The target is a MoaD/ThiS family protein from Bacillota. Its binding site combines a β-strand, the loops on either side and part of a nearby helix.

Target sequence: MEPIKVSVRGHVIKYFPGEQERFEFVSEGPISILDMLKALSVDPLLIMMVNVNGVKQPKTAMLQPGDDVLLFSPPAGG

The starting binder, a 113-residue nanobody: EVQLVESGGGVVQPGGSLRLSCVASRIILSGYMMAWYRQTPGNQRDWLATITRIDLKAYADSVKGRFTVSRDNAKNTVYLQMNSLRPEDTALYYCRDEDFDYWGQGTLVTVSS

This is the structural model for those sequences.
């Protein structure tokens, strides 16, 4: 299975595995961004924007093996 | 009291393979998100891999393609299969319960000629 490549930007990096801004996520089949976040014990409400392969998507979008995912939450400055 | 015990460490030549095991008492590991970390002297513990309760897996860039995390629920055991080992993989390797922050004592892996 080709992994999903995950990049995390902003204040939320600390909530992801190993506090890493980049990691690979392996799923046996299609998985939504929402379900991936739940599996990693990351509160989906912390994620403000999602890009899949460079295209903005809702958190309900399905991910396929090999997808490039960017998860973003701006700094809590607000 | 929960205890996590790592085993399977040892001395191996570069390019070699080892499989580490993490066995738990008092918890059923399939119900928890489990991870492997490693530590060299004077440094923080580095995250390597995570396996979720539904067997989804995440890996650090430094070990992708070389290390594989897995679980055997019948044995209440989590494994780290380490292939293509390099001298920089020399470290004390820890199993961790990510949900409750329990750590094992560590098992030493030395990669040298």
């Amino acid at each position: 299975m080709e992994p999903i490549k995950v990049s995390v930007r902003g204040h939320v990096i600390k909530y992801f595995p190993g506090e890493q801004e980049r990691f690979e996520f392996v799923s046996e089949g299609p998985i939504s961004i929402l379900d991936m976040l739940k599996a990693l014990s990351v509160d989906p409400l912390l994620i403000m924007m999602v890009n899949v392969n460079g295209v903005k998507q809702p958190k309900t979008a399905m991910l396929q093996p090999g997808d490039d995912v960017l998860l973003f939450s701006p700094p809590a400055g607000g | 009291e929960v205890q996590l015990v790592e085993s399977g460490g040892g001395v191996v030549q570069p390019g070699g393979s080892l499989r580490l095991s993490c066995v738990a008492s008092r918890i059923i590991l399939s119900g928890y998100m489990m991870a492997w970390y490693r530590q060299t002297p004077g440094n923080q513990r580095d995250w390597l891999a995570t396996i979720t309760r539904i067997d989804l897996k995440a890996y650090a860039d430094s070990v992708k393609g070389r290390f594989t995390v897995s679980r055997d629920n019948a044995k209440n055991t989590v494994y780290l299969q380490m292939n293509s080992l390099r001298p920089e993989d020399t470290a004390l390797y820890y199993c961790r319960d990510e949900d409750f922050d329990y750590w094992g004592q560590g098992t030493l892996v030395t990669v040298s000629s």

Numbering is sequential along each chain, not by an antibody scheme. In the binder's CDR2, Lys57 and Tyr59 form backbone hydrogen bonds with target Val26 and Glu24. Binder Met33, Thr52 and Ile54 meet the target helix at Ala39 and Leu40. From the framework, Trp47 covers target Pro17, Gly18, Gln20 and Phe23, while Lys64 forms a salt bridge with target Glu24. None of these designs has been made or assayed; all structures and outcomes are computed.

## Round 1: positions 56 and 59

L56S+Y59V is predicted to improve binding greatly, and both substitutions are carried forward. Binder Ser56 lies against target Phe25 and Ser27, as leucine did. Val59 keeps the backbone bond to target Glu24 but gives up tyrosine's contact with Val26. A small polar serine may fit more easily beside the strand, although the two effects cannot be separated.

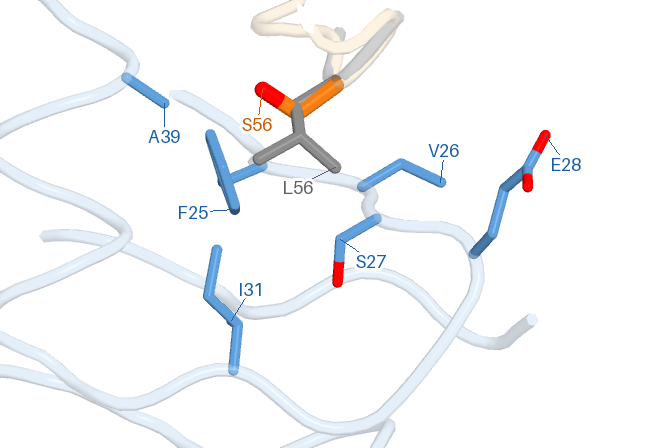
L56S beside target Phe25 and Ser27, with the old side chain in gray, the new one in orange and target residues in blue. Throughout, dashed lines are the polar contacts of just the one model drawn; a bond that most other predictions lack is treated as absent in the text.

## Round 2: positions 52, 54, 56 and 57

T52I+I54L+S56L+K57F is predicted to bind far worse than the best design so far. The replaced residues met target Ala39 and the stretch from Phe25 to Ser27. This more hydrophobic loop cannot be placed reliably, so its contacts offer no explanation.

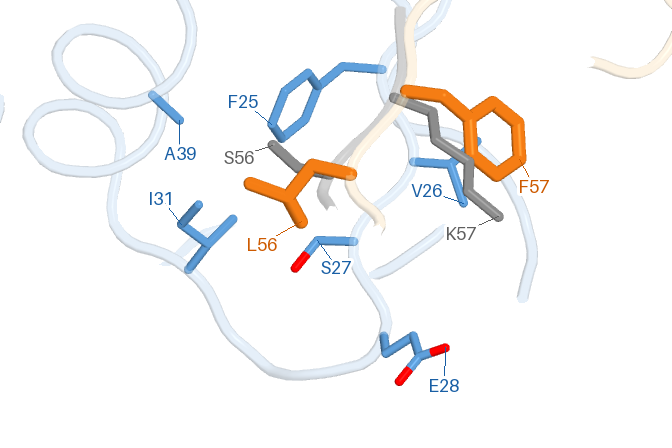
S56L+K57F near target Phe25, Val26 and Ser27.

## Round 3: positions 54, 55, 59 and 101

I54T+D55R+V59W+D101G is expected to enhance affinity, and all four substitutions are kept. Binder Trp59 retains valine's backbone bond, adds a hydrogen bond to target Glu24 and spreads its broad ring over Pro3, Glu24 and Val26. Binder Arg55 reaches target Glu28, plausibly suiting that acid better than aspartate, which made no lasting contact. Thr54 only grazes the target where isoleucine rested on Ala39, and position 101 stays unengaged. Binder Lys57 also settles against target Val26, while binder Ala58 leaves Pro17. The new tryptophan and arginine are likely contributors, but neither is tested alone.

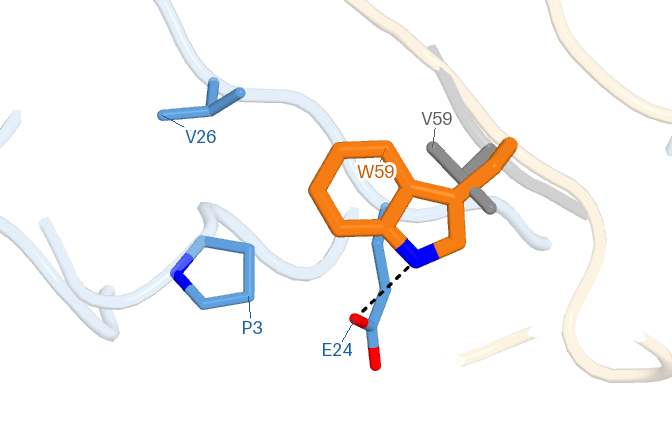
V59W with target Pro3, Glu24 and Val26.

## Round 4: positions 32 and 57

With Y32H+K57R, the nanobody is predicted to bind better and becomes the best design so far. Binder Arg57, like lysine, lies against target Val26 and bonds to its backbone. Neither tyrosine nor histidine at position 32 steadily touches the target, so the contacts leave this gain unexplained.

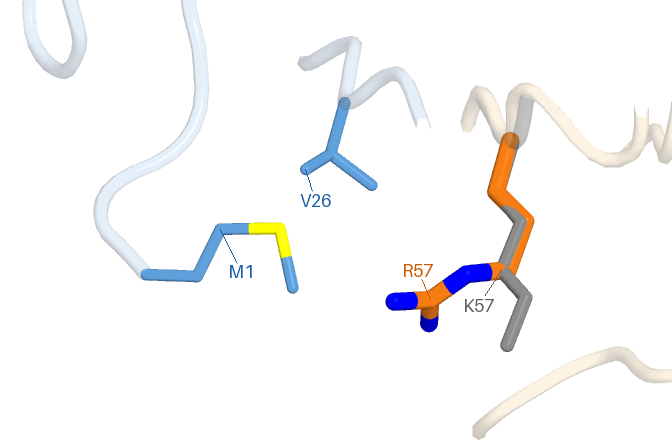
K57R beside target Met1 and Val26.

## Round 5: positions 33, 57, 59 and 100

M33P+R57K+W59Y+F100N is predicted to impair binding. Binder Pro33 loses methionine's contact with target Leu40, and Lys57 keeps only its backbone bond to target Val26. Of tryptophan's interactions, Tyr59 retains just the backbone bond and the Val26 contact. Binder Ser56 also leaves target Ser27, while position 100 remains uninvolved. Thinner packing probably accounts for the decline.

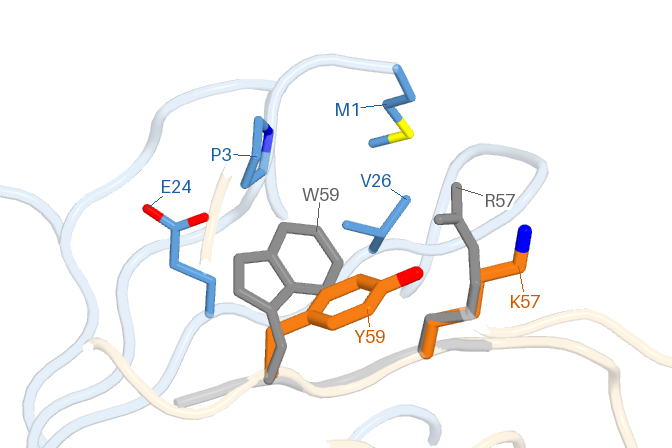
R57K+W59Y near target Pro3, Glu24 and Val26.

## Round 6: positions 33 and 58

M33I+A58L is expected to reduce affinity sharply. Binder Ile33 still meets target Leu40. Binder Leu58 touches target Pro17, Phe23, Phe25 and Leu40, where alanine touched only Phe23. The added contacts may reflect crowding in a space suited to a methyl group, though branching at position 33 could also contribute.

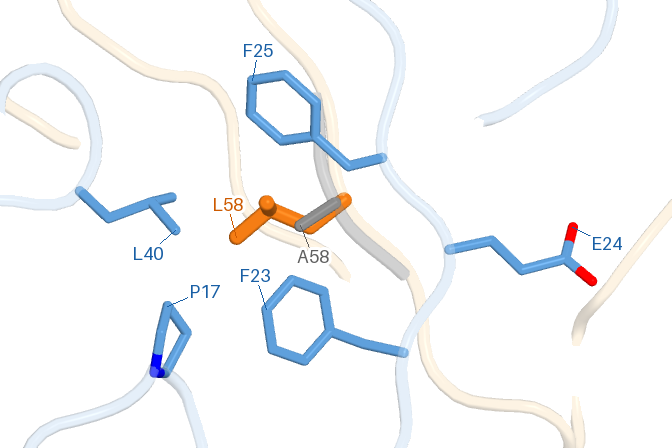
A58L among target Pro17, Phe23, Phe25 and Leu40.

## Round 7: positions 33, 52, 53 and 54

The M33L+T52P+R53F+T54N variant is predicted to bind much worse. Binder Leu33 and Pro52 preserve contacts with target Leu40 and Ala39, Phe53 newly reaches Ala39, and Asn54 remains marginal. These contacts do not explain the loss, but proline's constrained backbone might distort CDR2.

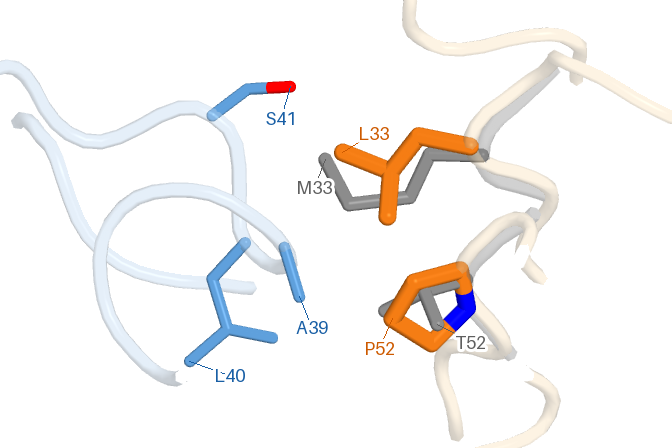
M33L+T52P beside target Ala39 and Leu40.

## Round 8: positions 56 and 57

S56V+R57F is predicted to impair binding severely. Binder Val56 keeps target Phe25 but trades Ser27 for Ala39. Binder Phe57 preserves arginine's interactions with target Val26, and Trp59 gains a contact with Phe25. Since packing largely survives, the cost may lie in the changed shape or lost polarity of the two side chains.

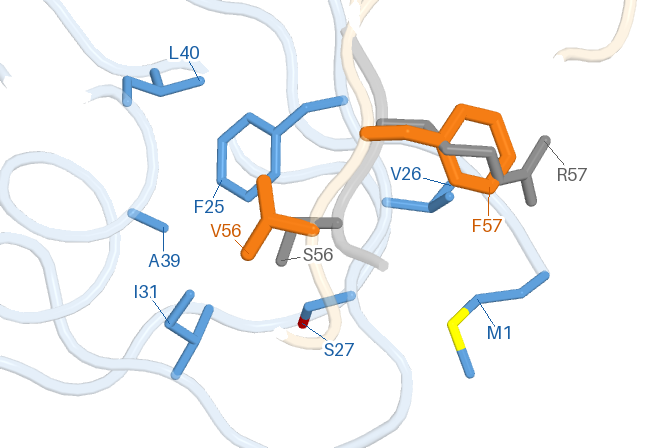
S56V+R57F with target Phe25, Val26, Ser27 and Ala39.

## Round 9: positions 52 and 57

Together, T52Y+R57Q are expected to reduce affinity greatly. Binder Tyr52 extends beyond threonine's partner, target Ala39, onto Leu40, which binder Met33 no longer touches. Gln57 keeps the interactions with target Val26 but lacks arginine's charge, and binder Ala58 regains target Pro17. The bulky ring may displace methionine from the helix.

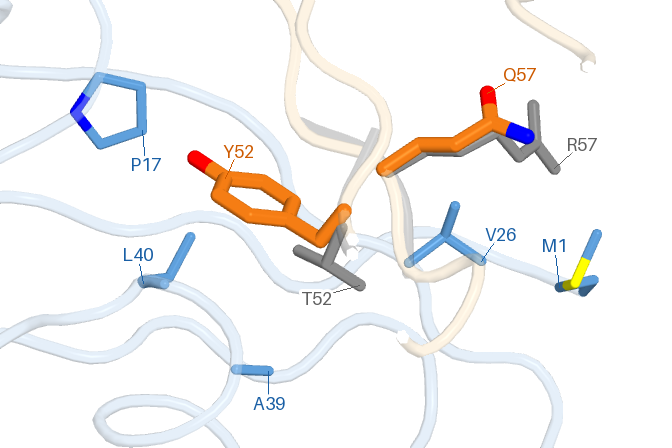
T52Y+R57Q near target Val26, Ala39 and Leu40.

## Round 10: positions 50, 53, 56 and 57

T50F+R53N+S56G+R57K is predicted to bind far worse, and no dependable model of the complex emerges. In the best design so far, Thr50 grazes target Pro17, while Ser56 and Arg57 line the target strand. Phenylalanine might crowd the interface and glycine loosen the loop, but both ideas are conjecture.

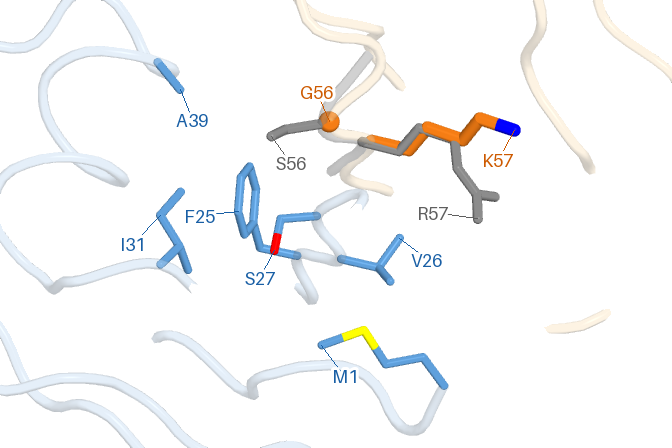
S56G+R57K beside target Phe25, Val26 and Ser27.

## Round 11: positions 52, 55, 57 and 59

Introducing T52V+R55G+R57T+W59Y is predicted to impair binding markedly. Binder Val52 still meets target Ala39, but Gly55 loses target Glu28. Binder Thr57 no longer rests on Val26, and Tyr59 lacks tryptophan's packing against target Pro3 and Glu24 and its extra hydrogen bond. The backbone bonds persist, suggesting that strand pairing needs support from side chains.

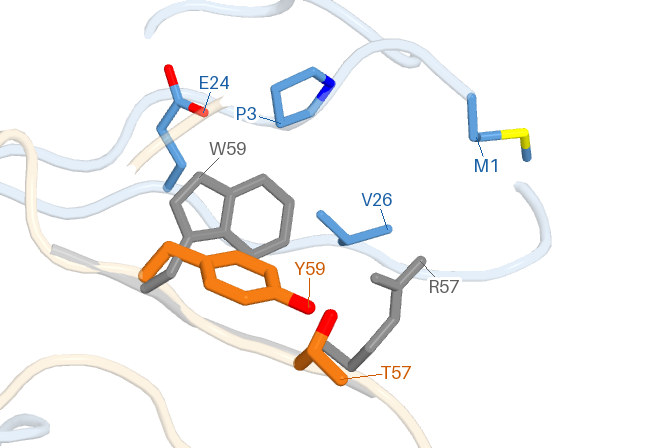
R57T+W59Y with target Pro3, Glu24 and Val26.

## Round 12: positions 50, 53, 55 and 57

T50F+R53N+R55S+R57Y is expected to reduce affinity steeply. It removes three binder arginines, two of which contacted target Glu28 and Val26. Losing positive charge beside an acidic stretch could matter, as could bulk at position 50, but the binder's placement is too uncertain to tell.

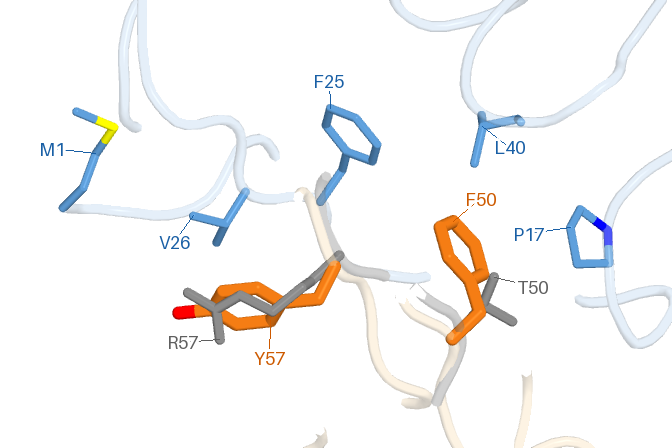
T50F+R57Y near target Pro17, Val26 and Leu40.

## Round 13: positions 50 and 56

With T50S+S56T, the design is predicted to bind much worse. Binder Ser50 grazes target Pro17 as threonine did. Binder Thr56 only brushes target Phe25, Val26, Ser27 and Ala39, whereas serine sat firmly against Phe25 and Ser27. Although binder Trp59 gains Phe25, the extra methyl at position 56 may spoil a close fit; an effect of position 50 cannot be excluded.

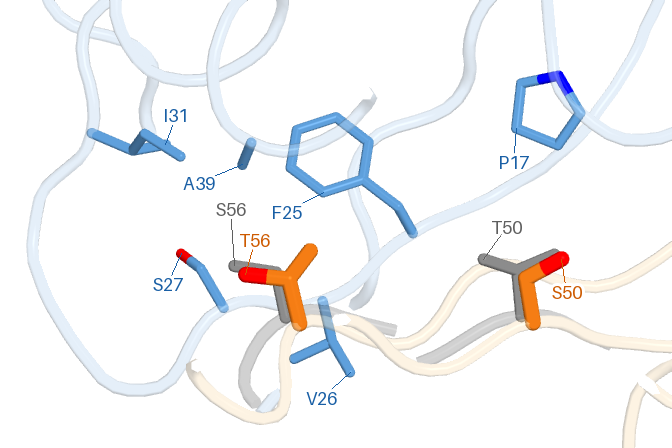
T50S+S56T beside target Pro17, Phe25 and Ser27.

## Round 14: positions 57 and 59

R57T+W59Y is predicted to impair binding. The backbone bonds survive, but binder Thr57 loses its packing against target Val26, and Tyr59 gives up target Pro3 and the additional interactions with Glu24. Binder Ser56 leaves target Ser27 as Ala58 regains target Pro17. The decline is milder than in round 11, suggesting that T52V, R55G or both added a cost there.

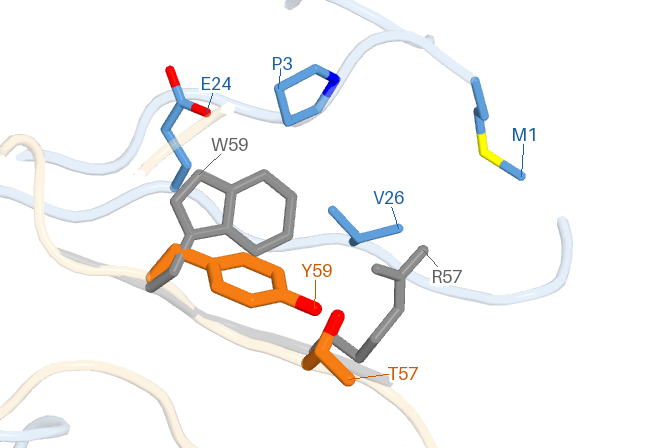
R57T+W59Y alongside target Met1, Pro3, Glu24 and Val26.

## Round 15: positions 50 and 52

The T50L+T52I pair is expected to reduce affinity greatly. Binder Leu50 now presses against target Pro17 and Leu40, and Ile52 keeps the contact with target Ala39. No contact is lost to explain the result; the small, hydroxyl-bearing threonines may fit or support the loop better.

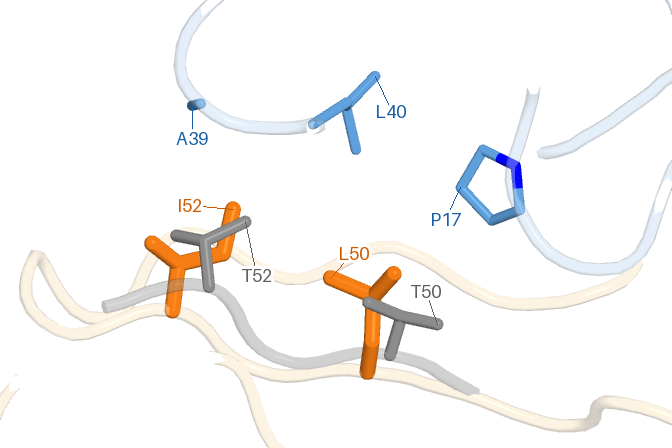
T50L+T52I with target Pro17, Ala39 and Leu40.

## Round 16: positions 50 and 56

T50E+S56N is predicted to bind far worse and yields no trustworthy binding geometry. In the earlier arrangement, binder Glu50 would put a charge near nonpolar target Pro17, and Asn56 would need more room than serine beside target Phe25. Either might be disruptive.

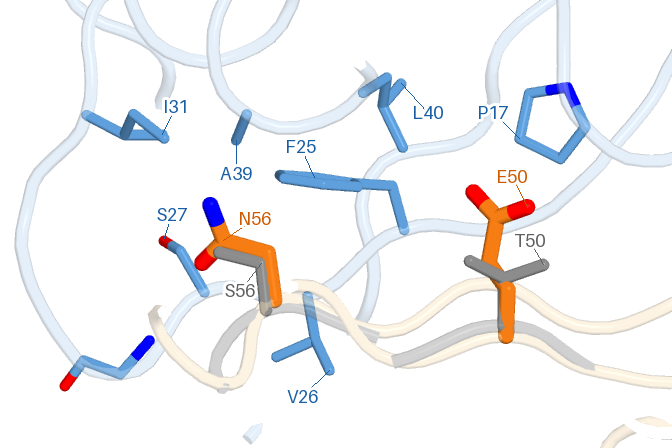
T50E+S56N laid onto the earlier design's pose, near target Pro17, Phe25 and Ser27.

## Round 17: positions 52 and 99

T52Q+D99S is predicted to impair binding severely. Binder Gln52 stays against target Ala39 and adds a hydrogen bond to its backbone, but binder Met33 loses target Leu40. Ser99 also drops aspartate's faint contact with target Ser41. As in round 9, a longer residue at position 52 may gain its contact at methionine's expense.

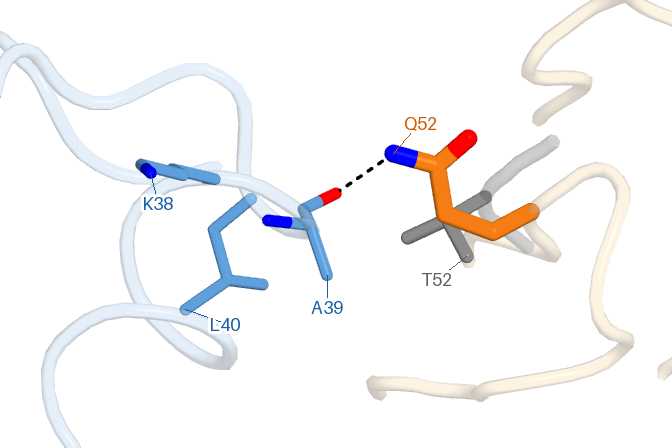
T52Q beside target Lys38, Ala39 and Leu40.

## Round 18: positions 33 and 53

M33L+R53E is expected to reduce affinity. Binder Leu33 still meets target Leu40, and position 53 has no stable partner before or after, so the contacts give no clear cause. Leucine's different shape or the charge reversal could be responsible.

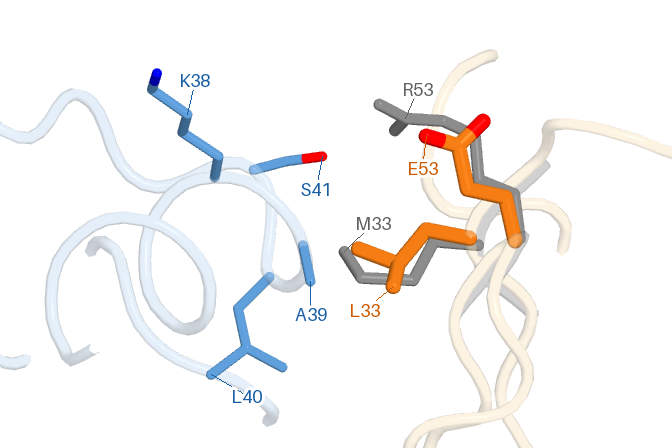
M33L+R53E near target Lys38, Ala39 and Leu40.

## Round 19: positions 52, 55, 57 and 59

The T52L+R55G+R57T+W59Y variant is predicted to bind much worse. It replaces side chains that engaged target Ala39, Glu28, Val26 and Pro3, and it cannot be positioned with confidence. It differs from the round 11 variant only in having leucine instead of valine at binder position 52, which suggests limited room beside the helix.

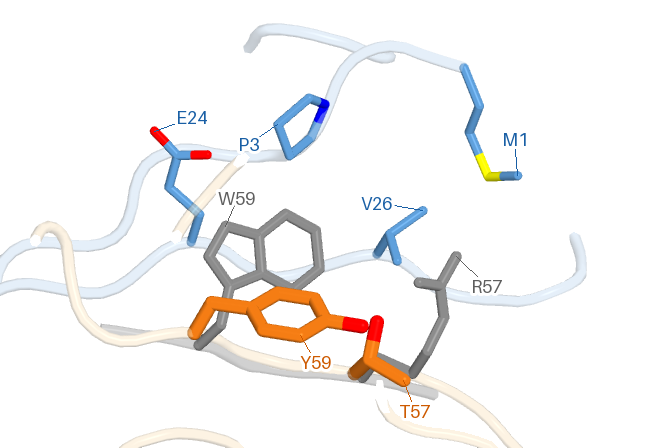
R57T+W59Y laid onto the earlier design's pose, with target Pro3, Glu24 and Val26.

## What the predictions favor

The best design overall comes from round 4. It carries Y32H+I54T+D55R+L56S+K57R+Y59W+D101G, has a confidently modelled interface and is predicted to bind far better than the starting nanobody.

Final sequence: EVQLVESGGGVVQPGGSLRLSCVASRIILSGHMMAWYRQTPGNQRDWLATITRTRSRAWADSVKGRFTVSRDNAKNTVYLQMNSLRPEDTALYYCRDEDFGYWGQGTLVTVSS

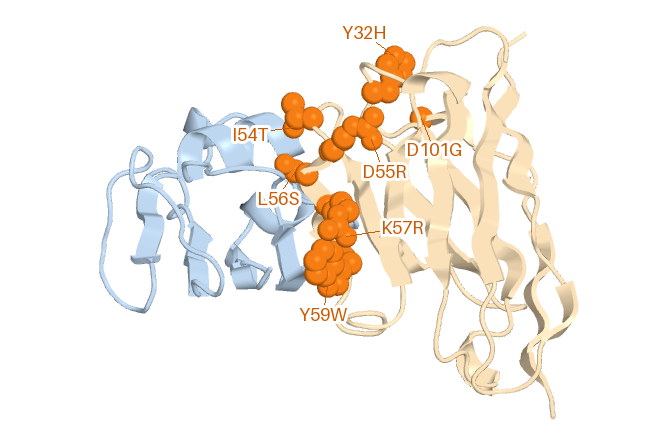
The whole final complex, with the target in pale blue, the binder in pale orange and side chains that differ from the start as orange spheres.

The predictions favor a CDR2 that pairs its backbone with target Glu24 and Val26 and reinforces that pairing with side chains. On the binder, this means a broad tryptophan at position 59, a long, positive arginine at 57, another arginine at 55 facing target Glu28, and a small serine at 56. Binder Ala58 and Thr52 supply compact contacts with target Phe23 and Ala39, while flexible Met33 reaches target Leu40. Framework Trp47 and Lys64 keep their aromatic packing and salt bridge, though neither is varied. Binder Asp61 lies near target Glu24, a possible repulsion that remains untested.

Because the substitutions come in groups, preferences at single positions are inferences. Within that limit, the predictions argue against replacing the binder's threonines at 50 and 52 or its serine at 56, enlarging Ala58, exchanging Met33 or Trp59, and stripping arginines from CDR2. They favor large side chains along the target strand at 57 and 59, and small ones at 50, 52, 56 and 58.